# Side chains at the interface of a nanobody and a YdhG-like protein

The starting design is a 115-residue nanobody that rests all three of its binding loops, the CDRs, on the strands and neighbouring loops of a bacterial YdhG-like domain-containing protein. Nothing here is measured: every structure and every outcome is computed.

Target sequence: MNLQEQIKEYITSQPEPKRSDMQELHRLIQEVMPACKLWFLDGKNSENKTVSNPNIGYGLHTIKYADGKTREFYQVGISANKTGISVYILGLNDKTYLAKAYGNKIGKASVTGYCIKFKTLKDINRDVLESAIRYGLEHKH

Starting nanobody: QLQLVESGGGLVQAGGSMRLSCAASRNYPILGMGWHRQAPGKQRELVAKILLDDPDYADSVKGRFTISRDNTKNTVYLQMNSLKVEDTAVYYCAALDFLSGQEYWGQGTQVTVSS

This is the structural model for those sequences.
């Protein structure tokens, strides 16, 4: 199954309203990050067993370790879980920044470190979410 | 390779609290880390996991257990409150490398909740 089919299957497998919310997030992020690399991390271990929630990833972020080694990963990600949706914004130098800058403006969401988590997209301020994503893109390390 | 070392288990009375720690030998910000448990005669089950400061919990522990990660110490924690006898199990730290699918497991630490 190719990448686009995996993403489509993952989104369509979600119950409403999460399915519609994930589809809208998928569209929004691609508008913010046109022509970006797409990722699908299926959450399966080497024995092909699902051991974590899948992630849809967007863009390319190089993680640098203290020993000088590097690893490529997505820059922005989304994941559905039992209680809602998580949006991950990687590369931030200060993991307290998102909560301080956007926590009081985002609506009914929790903002911790690199993650904005909410039950439904209707309960959050979409403009603030987009601003948080754009901040991450402009200030990645 | 990546090694996980648990600590903090032991004996506790029902209603009590306990904190488990799991130190990882290498800091991977993209690693999903978590805790599983296995009670005598039962299958191993997920308790809690965390990716990028995004926790997720099994229904049986939601509201009582809190998972957190200290990236500066390369350590994940499980704070267990309002413990019940049915929480008695060997608790295992686990990590998943999302890119390779490779799982890593600690040796396990016993938690015994007495009535």
């Amino acid at each position: 199954m190719n990448l686009q089919e995996q993403i489509k299957e993952y989104i369509t497998s979600q119950p409403e309203p999460k399915r519609s919310d994930m589809q809208e997030l998928h569209r929004l992020i691609q508008e913010v990050m046109p022509a970006c690399k797409l990722w699908f991390l299926d959450g399966k271990n080497s024995e092909n067993k699902t051991v974590s929630n899948p992630n849809i990833g967007y863009g390319l972020h190089t993680i640098k370790y203290a020993d000088g080694k590097t690893r490529e990963f997505y820059q922005v990600g989304i994941s559905a879980n039992k209680t809602g949706i998580s949006v991950y914004i990687l590369g931030l130098n200060d993991k307290t920044y998102l909560a301080k800058a956007y926590g009081n403006k985002i609506g009914k969401a929790s903002v911790t470190g690199y993650c904005i988590k909410f039950k439904t997209l209707k309960d959050i301020n979409r403009d603030v979410l987009e601003s948080a994503i754009r901040y991450g893109l402009e200030h990645k390390h | 390779q990546l090694q996980l070392v648990e600590s903090g288990g032991g004996l506790v009375q029902a209603g009590g609290s306990m904190r488990l720690s799991c130190a990882a030998s290498r800091n991977y910000p993209i690693l999903g880390m978590g805790w599983h448990r296995q009670a005598p005669g039962k299958q191993r089950e997920l308790v809690a996991k965390i990716l990028l400061d995004d926790p997720d919990y099994a229904d049986s522990v939601k509201g009582r257990f809190t998972i957190s990660r200290d990236n500066t110490k390369n350590t994940v924690y499980l704070q267990m409150n309002s413990l019940k006898v049915e929480d008695t199990a060997v608790y295992y730290c686990a990590a998943l490398d999302f890119l390779s699918g490779q799982e890593y497991w600690g040796q396990g630490t016993q938690v015994t909740v007495s009535s």

Numbering is sequential along each chain and follows no antibody scheme. CDR1 lies against the target's Ile63, Tyr65 and Phe73, CDR2 meets its Tyr88 and Lys117, and CDR3 stretches from its Trp39 to the loop around Asn45. Every mutation is in the nanobody. Each variant is built on and compared with the reference, meaning the best design so far.

1. Lys49 in CDR2 only grazes target Val51, Ser52 and Asn53. Is it true that Lys49 to His leaves binding about equal? No, the variant is predicted to bind worse. His49 hydrogen-bonds to target Ser52, but the nanobody's Asp53 loses a backbone hydrogen bond to target Thr112, which may outweigh the local gain.

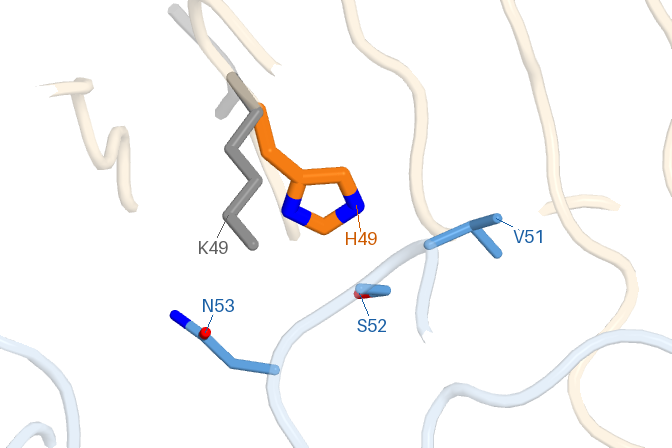
Lys49 to His beside Val51, Ser52 and Asn53, with the old side chain gray, the new one orange and target residues blue. Throughout, dashed lines are the polar contacts of just the one model drawn; the discussion ignores those that don't recur across predictions.

2. In CDR1, Tyr28 touches target Tyr65, while Ile30 touches Ile63, Arg71 and Phe73. Is a variant with Tyr28 to Phe and Ile30 to Leu worse at binding than the reference? Yes, it is predicted to be worse. Phe28 keeps Tyr65, but Leu30 misses Arg71, and the nanobody's Gly101 loses its backbone bond to target Ser46. Leucine's different branching may matter, though neither mutation is isolated.

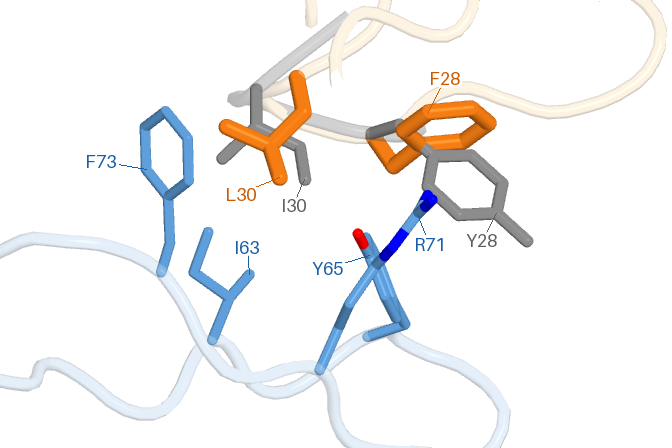
Tyr28 to Phe and Ile30 to Leu, with target Ile63, Tyr65, Arg71 and Phe73.

3. Leu31 in CDR1 has no steady target contact, while Asp97 in CDR3 forms a salt bridge with target Arg71. In which direction do Leu31 to Asn and Asp97 to Pro push binding? Sharply downward, in the prediction. The variant cannot be placed reliably, so its contacts are unknown. Proline removes the charge and restricts the backbone, a plausible cause, but losing Leu31 could also unsettle CDR1.

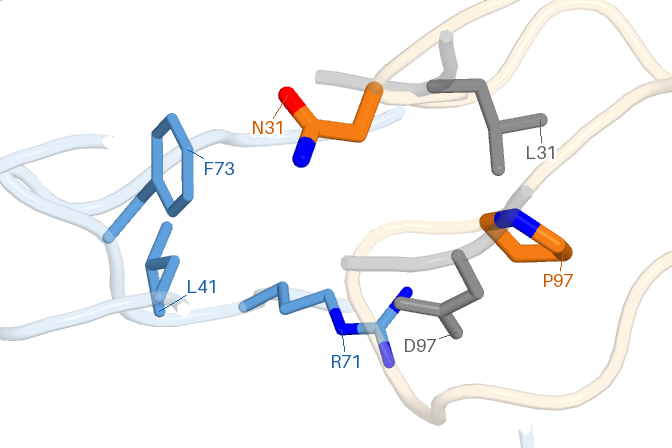
Leu31 to Asn and Asp97 to Pro, overlaid on the reference pose near target Leu41, Arg71 and Phe73.

4. Pro29 rests against target Ile63 and Tyr65, beside Ile30 on Ile63, Arg71 and Phe73. Imagine making Pro29 to Phe and Ile30 to Phe: how would affinity compare? Predicted affinity is higher, and this becomes the reference. Phe29 reaches target Tyr114, while Phe30 keeps the isoleucine's partners and adds Tyr65. The rings probably cover more hydrophobic surface, though this variant cannot separate their contributions.

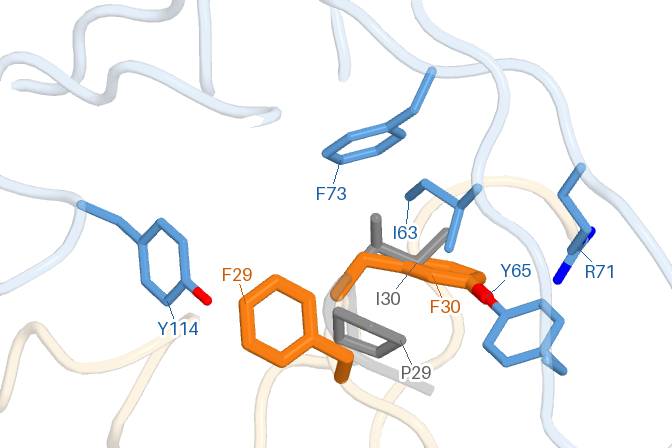
Pro29 to Phe and Ile30 to Phe, with target Ile63, Tyr65, Phe73 and Tyr114.

5. Asp53 in CDR2 now hydrogen-bonds to target Thr112 and the backbone of Gly113 and Tyr114. Leu96 in CDR3 lies against target Gly43, Asn45 and Val51. Would a variant with Asp53 to Asn and Leu96 to Ile bind less well? Yes, far less well by prediction, and no dependable pose emerges. Both swaps preserve size, so the lost charge or the shifted branch point may be responsible.

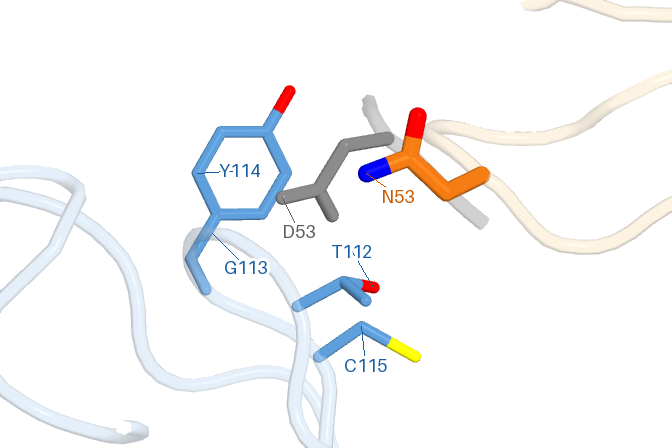
Asp53 to Asn beside target Thr112, Gly113 and Tyr114.

6. In CDR2, Leu51 touches target Tyr88. Asp54 hydrogen-bonds to target Ser86 and Tyr88, touches Cys115 and pairs with the charge of Lys117. What would you anticipate from Leu51 to Phe with Asp54 to Trp? Predicted binding declines steeply. The binding position becomes uncertain, but large rings could plausibly crowd this site, and tryptophan cannot replace the salt bridge.

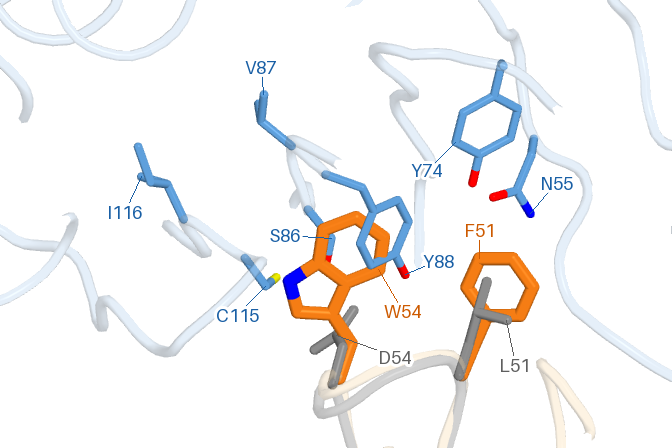
Leu51 to Phe and Asp54 to Trp, overlaid on the reference pose near target Ser86, Tyr88 and Cys115.

7. In the current reference, Lys49 hydrogen-bonds to target Asn53. Is it true that the Lys49 to Asn variant binds about equally well? No, its computed binding is worse. Asn49 loses that bond and only brushes target Ser52. Like histidine, it may lack the reach or steady positive charge that suits this position.

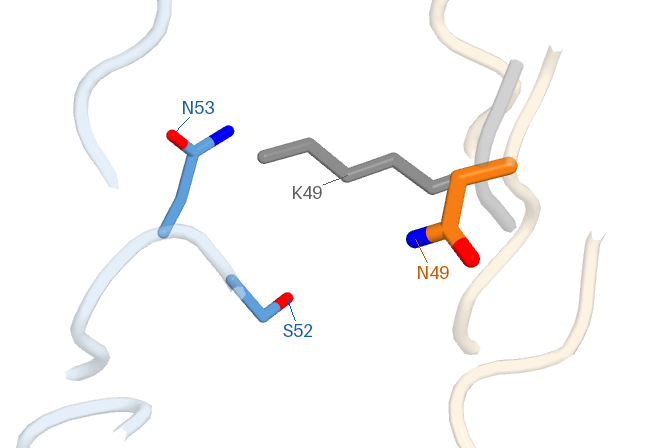
Lys49 to Asn beside target Ser52 and Asn53.

8. Tyr28 now only skims target Tyr65, and Gly32, also in CDR1, has no lasting target contact. Do Tyr28 to Ile and Gly32 to Ser make binding worse? No, it is predicted to be better, and both mutations carry forward. Ile28 has no steady partner, but Ser32 hydrogen-bonds to target Ser52. The nanobody's Leu52 gains target Leu90 and Tyr114, while its Phe30 trades Arg71 for Leu90. The added hydroxyl is a plausible contributor, though Ile28 could help indirectly.

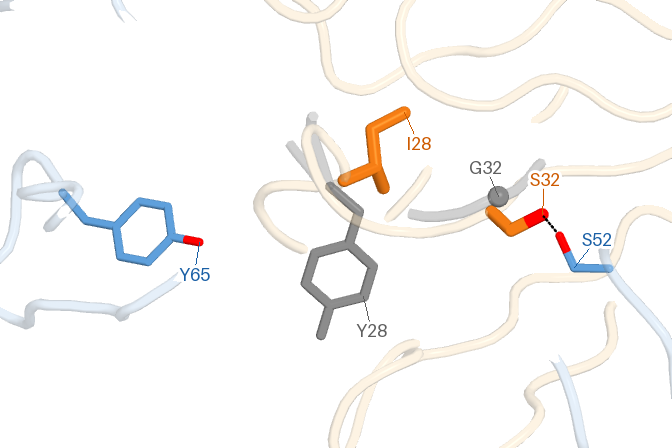
Tyr28 to Ile and Gly32 to Ser, with target Ser52 and Tyr65.

9. Phe30 now sits against target Ile63, Phe73 and Leu90. Which way does Phe30 to Ile, a return to the starting residue, push binding? Upward in the model, making this the reference. Ile30 gives up Leu90 and regains Arg71, while neighbouring Phe29 picks up target Ile63. The smaller side chain may let that ring settle, which suggests that Phe29 was the useful half of the earlier pair.

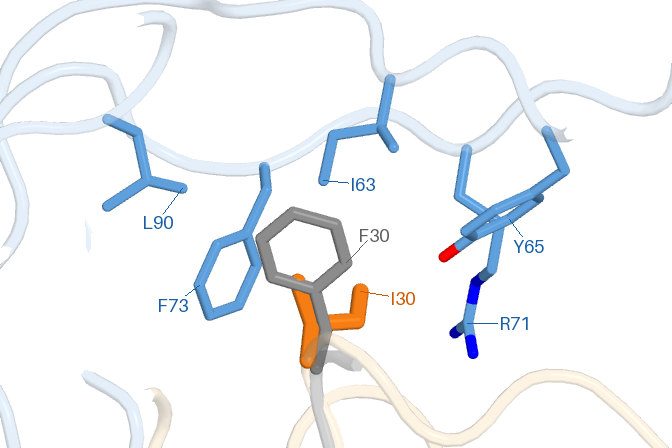
Phe30 to Ile among target Ile63, Arg71, Phe73 and Leu90.

10. Phe98 in CDR3 contacts target Leu41, Gly43 and Ser52. Picture a nanobody differing only by Phe98 to Ile: how would its affinity compare? Predicted affinity is roughly unchanged, and the reference keeps Phe98. Ile98 touches target Leu41 and Phe73, while the nanobody's Leu99 gains Leu41 and Arg71. Redistributed hydrophobic packing seems to make up for the ring.

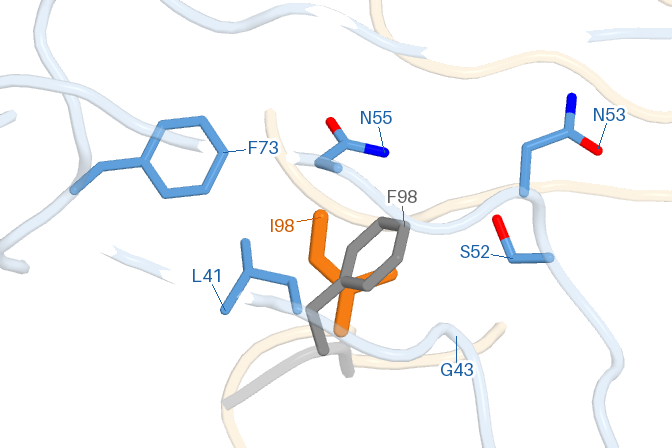
Phe98 to Ile near target Leu41, Gly43, Ser52 and Phe73.

11. Asp54 still bonds to target Ser86 and Tyr88 and forms its salt bridge with Lys117. Would the Asp54 to His variant bind less well? Yes, it is predicted to bind much less well. His54 hydrogen-bonds to target Asn81 and Ser86, but the salt bridge and Tyr88 bond disappear, and neighbouring Asp53 lets go of target Thr112 and Gly113. A compact negative charge beside Lys117 appears hard to replace.

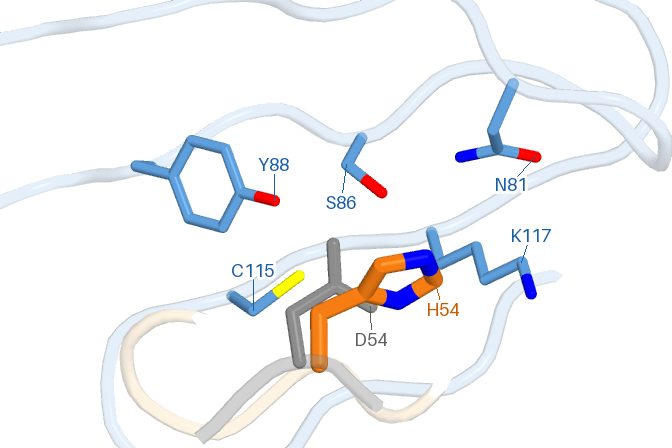
Asp54 to His among target Asn81, Ser86, Tyr88 and Lys117.

12. Asp53 holds the target loop from Thr112 to Tyr114, and Leu96 touches target Gly43, Asn45 and Val51. What would you expect from Asp53 to Ile with Leu96 to Trp? The prediction is a large decline. Ile53 lies against target Tyr88, Tyr114 and Cys115, and Trp96 against Lys44, Asn45 and Val51. This packing probably cannot repay the aspartate's lost hydrogen bonds, although tryptophan's bulk may also cost something.

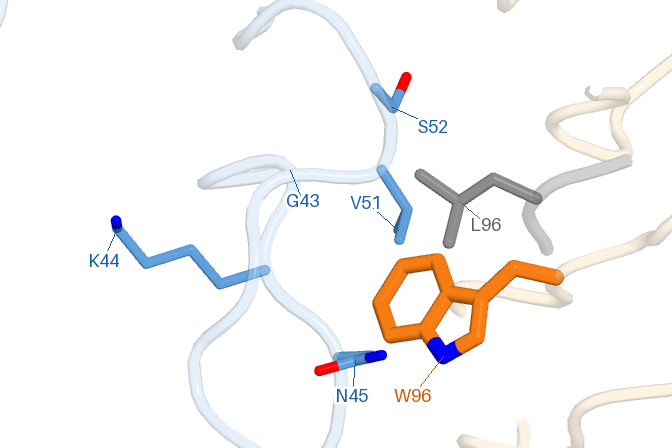
Leu96 to Trp beside target Gly43, Lys44, Asn45 and Val51.

13. Leu99 in CDR3 leans on target Trp39 and Phe73. Is the Leu99 to Ile variant worse at binding? No, the two are predicted to be comparable, and Leu99 stays. Ile99 keeps Trp39 but loses Phe73, suggesting that an aliphatic side chain against the tryptophan does most of this position's job.

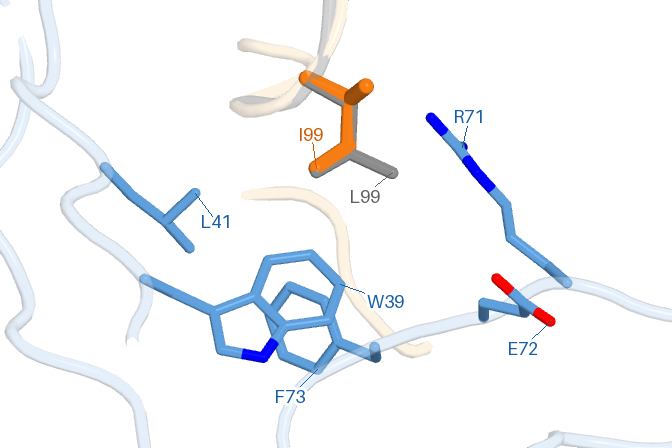
Leu99 to Ile near target Trp39, Leu41 and Phe73.

14. Leu52 in CDR2 nestles among target Tyr88, Leu90 and Tyr114. In which direction does Leu52 to Arg move binding? Far downward, as modelled. Arg52 keeps the tyrosines and swaps Leu90 for Phe73, while adjacent Asp53 loses its bonds to target Thr112 and Gly113. A long, charged side chain probably suits this hydrophobic patch poorly and disturbs its neighbour.

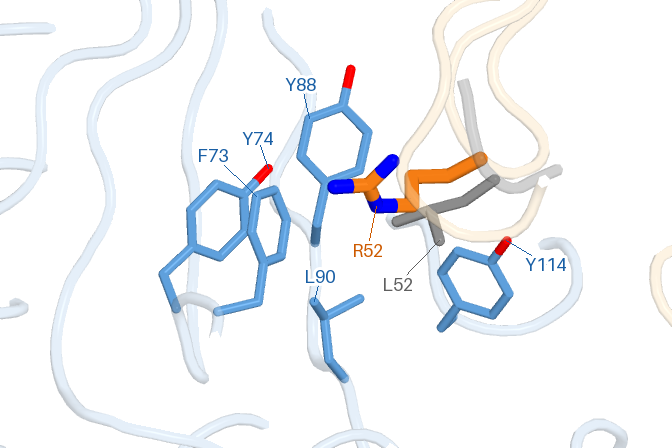
Leu52 to Arg among target Phe73, Tyr88, Leu90 and Tyr114.

15. Asp53 bonds to the target's Thr112 loop, and Phe98 covers target Leu41, Gly43 and Ser52. Is it true that Asp53 to Glu with Phe98 to Leu leaves binding about equal? No, predicted binding is far worse. Glu53 leaves the loop for a salt bridge with target Lys95, and Leu98 retains only Leu41. Since position 98 tolerates isoleucine, suspicion falls on glutamate's extra length, though that mutation is not tested alone.

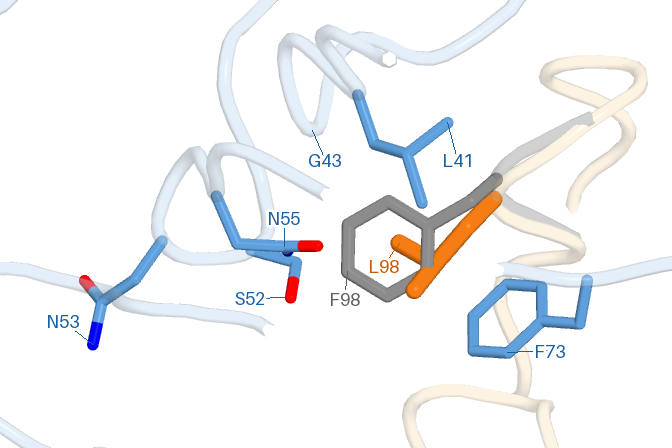
Phe98 to Leu near target Leu41, Gly43 and Ser52.

16. Ser32 hydrogen-bonds to target Ser52, and Glu103 in CDR3 to target Asn45. Imagine Ser32 to His together with Glu103 to Trp: how would affinity compare? Computed affinity is much lower. His32 keeps the Ser52 bond. Trp103 touches target Asn45 and Val51 without a hydrogen bond, and the nanobody's Leu96 loses Val51. Crowding at either site, or the missing Asn45 bond, could be responsible.

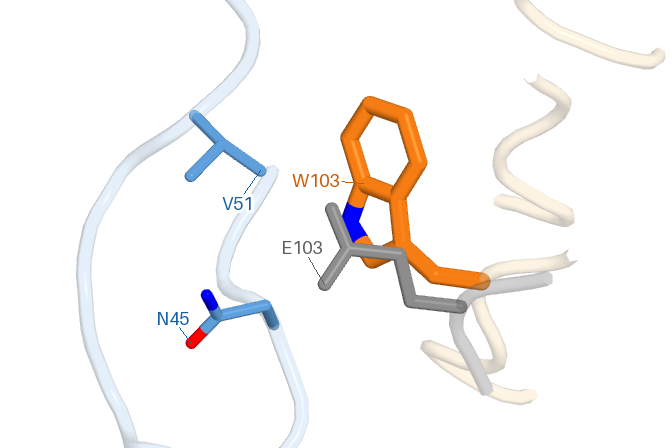
Glu103 to Trp beside target Asn45 and Val51.

17. Asp53 rests against target Tyr114 while hydrogen-bonding along the same loop. Would a variant with only Asp53 to Leu bind less well? Yes, far less well, the model predicts. Leu53 still touches Tyr114, but the hydrogen bonds vanish and neighbouring Leu52 loses that tyrosine. Leucine has a similar shape to aspartate, so the carboxylate's chemistry is probably what counts.

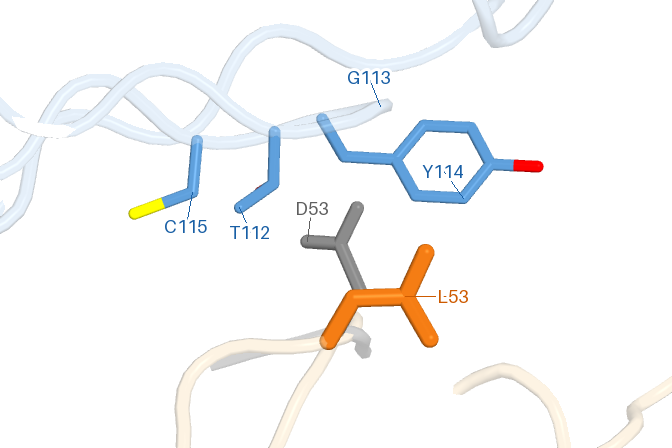
Asp53 to Leu beside target Thr112, Gly113, Tyr114 and Cys115.

The best design in the series is variant 9, which differs from the start by Tyr28 to Ile, Pro29 to Phe and Gly32 to Ser. It is predicted to bind far better than the starting nanobody, and its interface is modelled with confidence.

Final nanobody: QLQLVESGGGLVQAGGSMRLSCAASRNIFILSMGWHRQAPGKQRELVAKILLDDPDYADSVKGRFTISRDNTKNTVYLQMNSLKVEDTAVYYCAALDFLSGQEYWGQGTQVTVSS

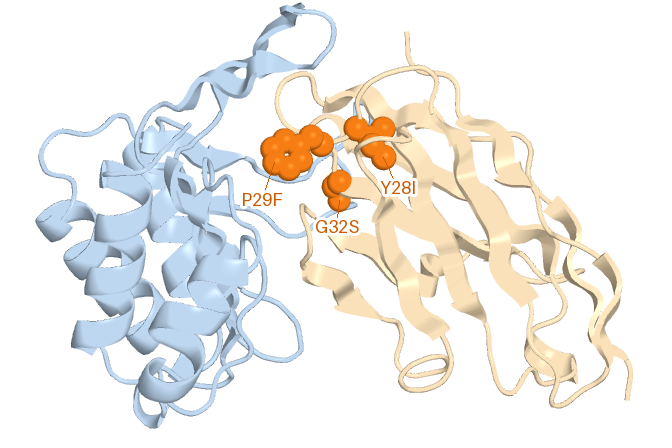
The whole final complex, with the target pale blue, the nanobody pale orange and side chains that differ from the start as orange spheres.

So what does this target want from a binder? The predictions most clearly favor short acidic side chains beside a hydrophobic one in CDR2. Asp53 bonds to the target loop from Thr112 to Tyr114, Asp54 engages target Ser86, Tyr88 and Lys117, and Leu52 fits among target Tyr88, Leu90 and Tyr114. Every variant that alters any of them has far weaker predicted binding. Nearby, Lys49 reaches target Asn53 and is preferred to histidine or asparagine.

In CDR1, the predictions favor an aromatic Phe29 spanning target Ile63 and Tyr114, with a compact Ile30 against Ile63, Arg71 and Phe73. They also favor a small, polar Ser32 facing target Ser52, at least when paired with Ile28. CDR3 offers some freedom, since isoleucine serves about as well at hydrophobic position 98 or 99. Its Leu96, Asp97 and Glu103 look worth keeping for their contacts with target Val51, Arg71 and Asn45 respectively, though that evidence comes only from paired mutations.

The changes to avoid, on these predictions, are putting a charge in the hydrophobic seat of Leu52 and trading the hydrogen bonds of the CDR2 aspartates for extra bulk or packing.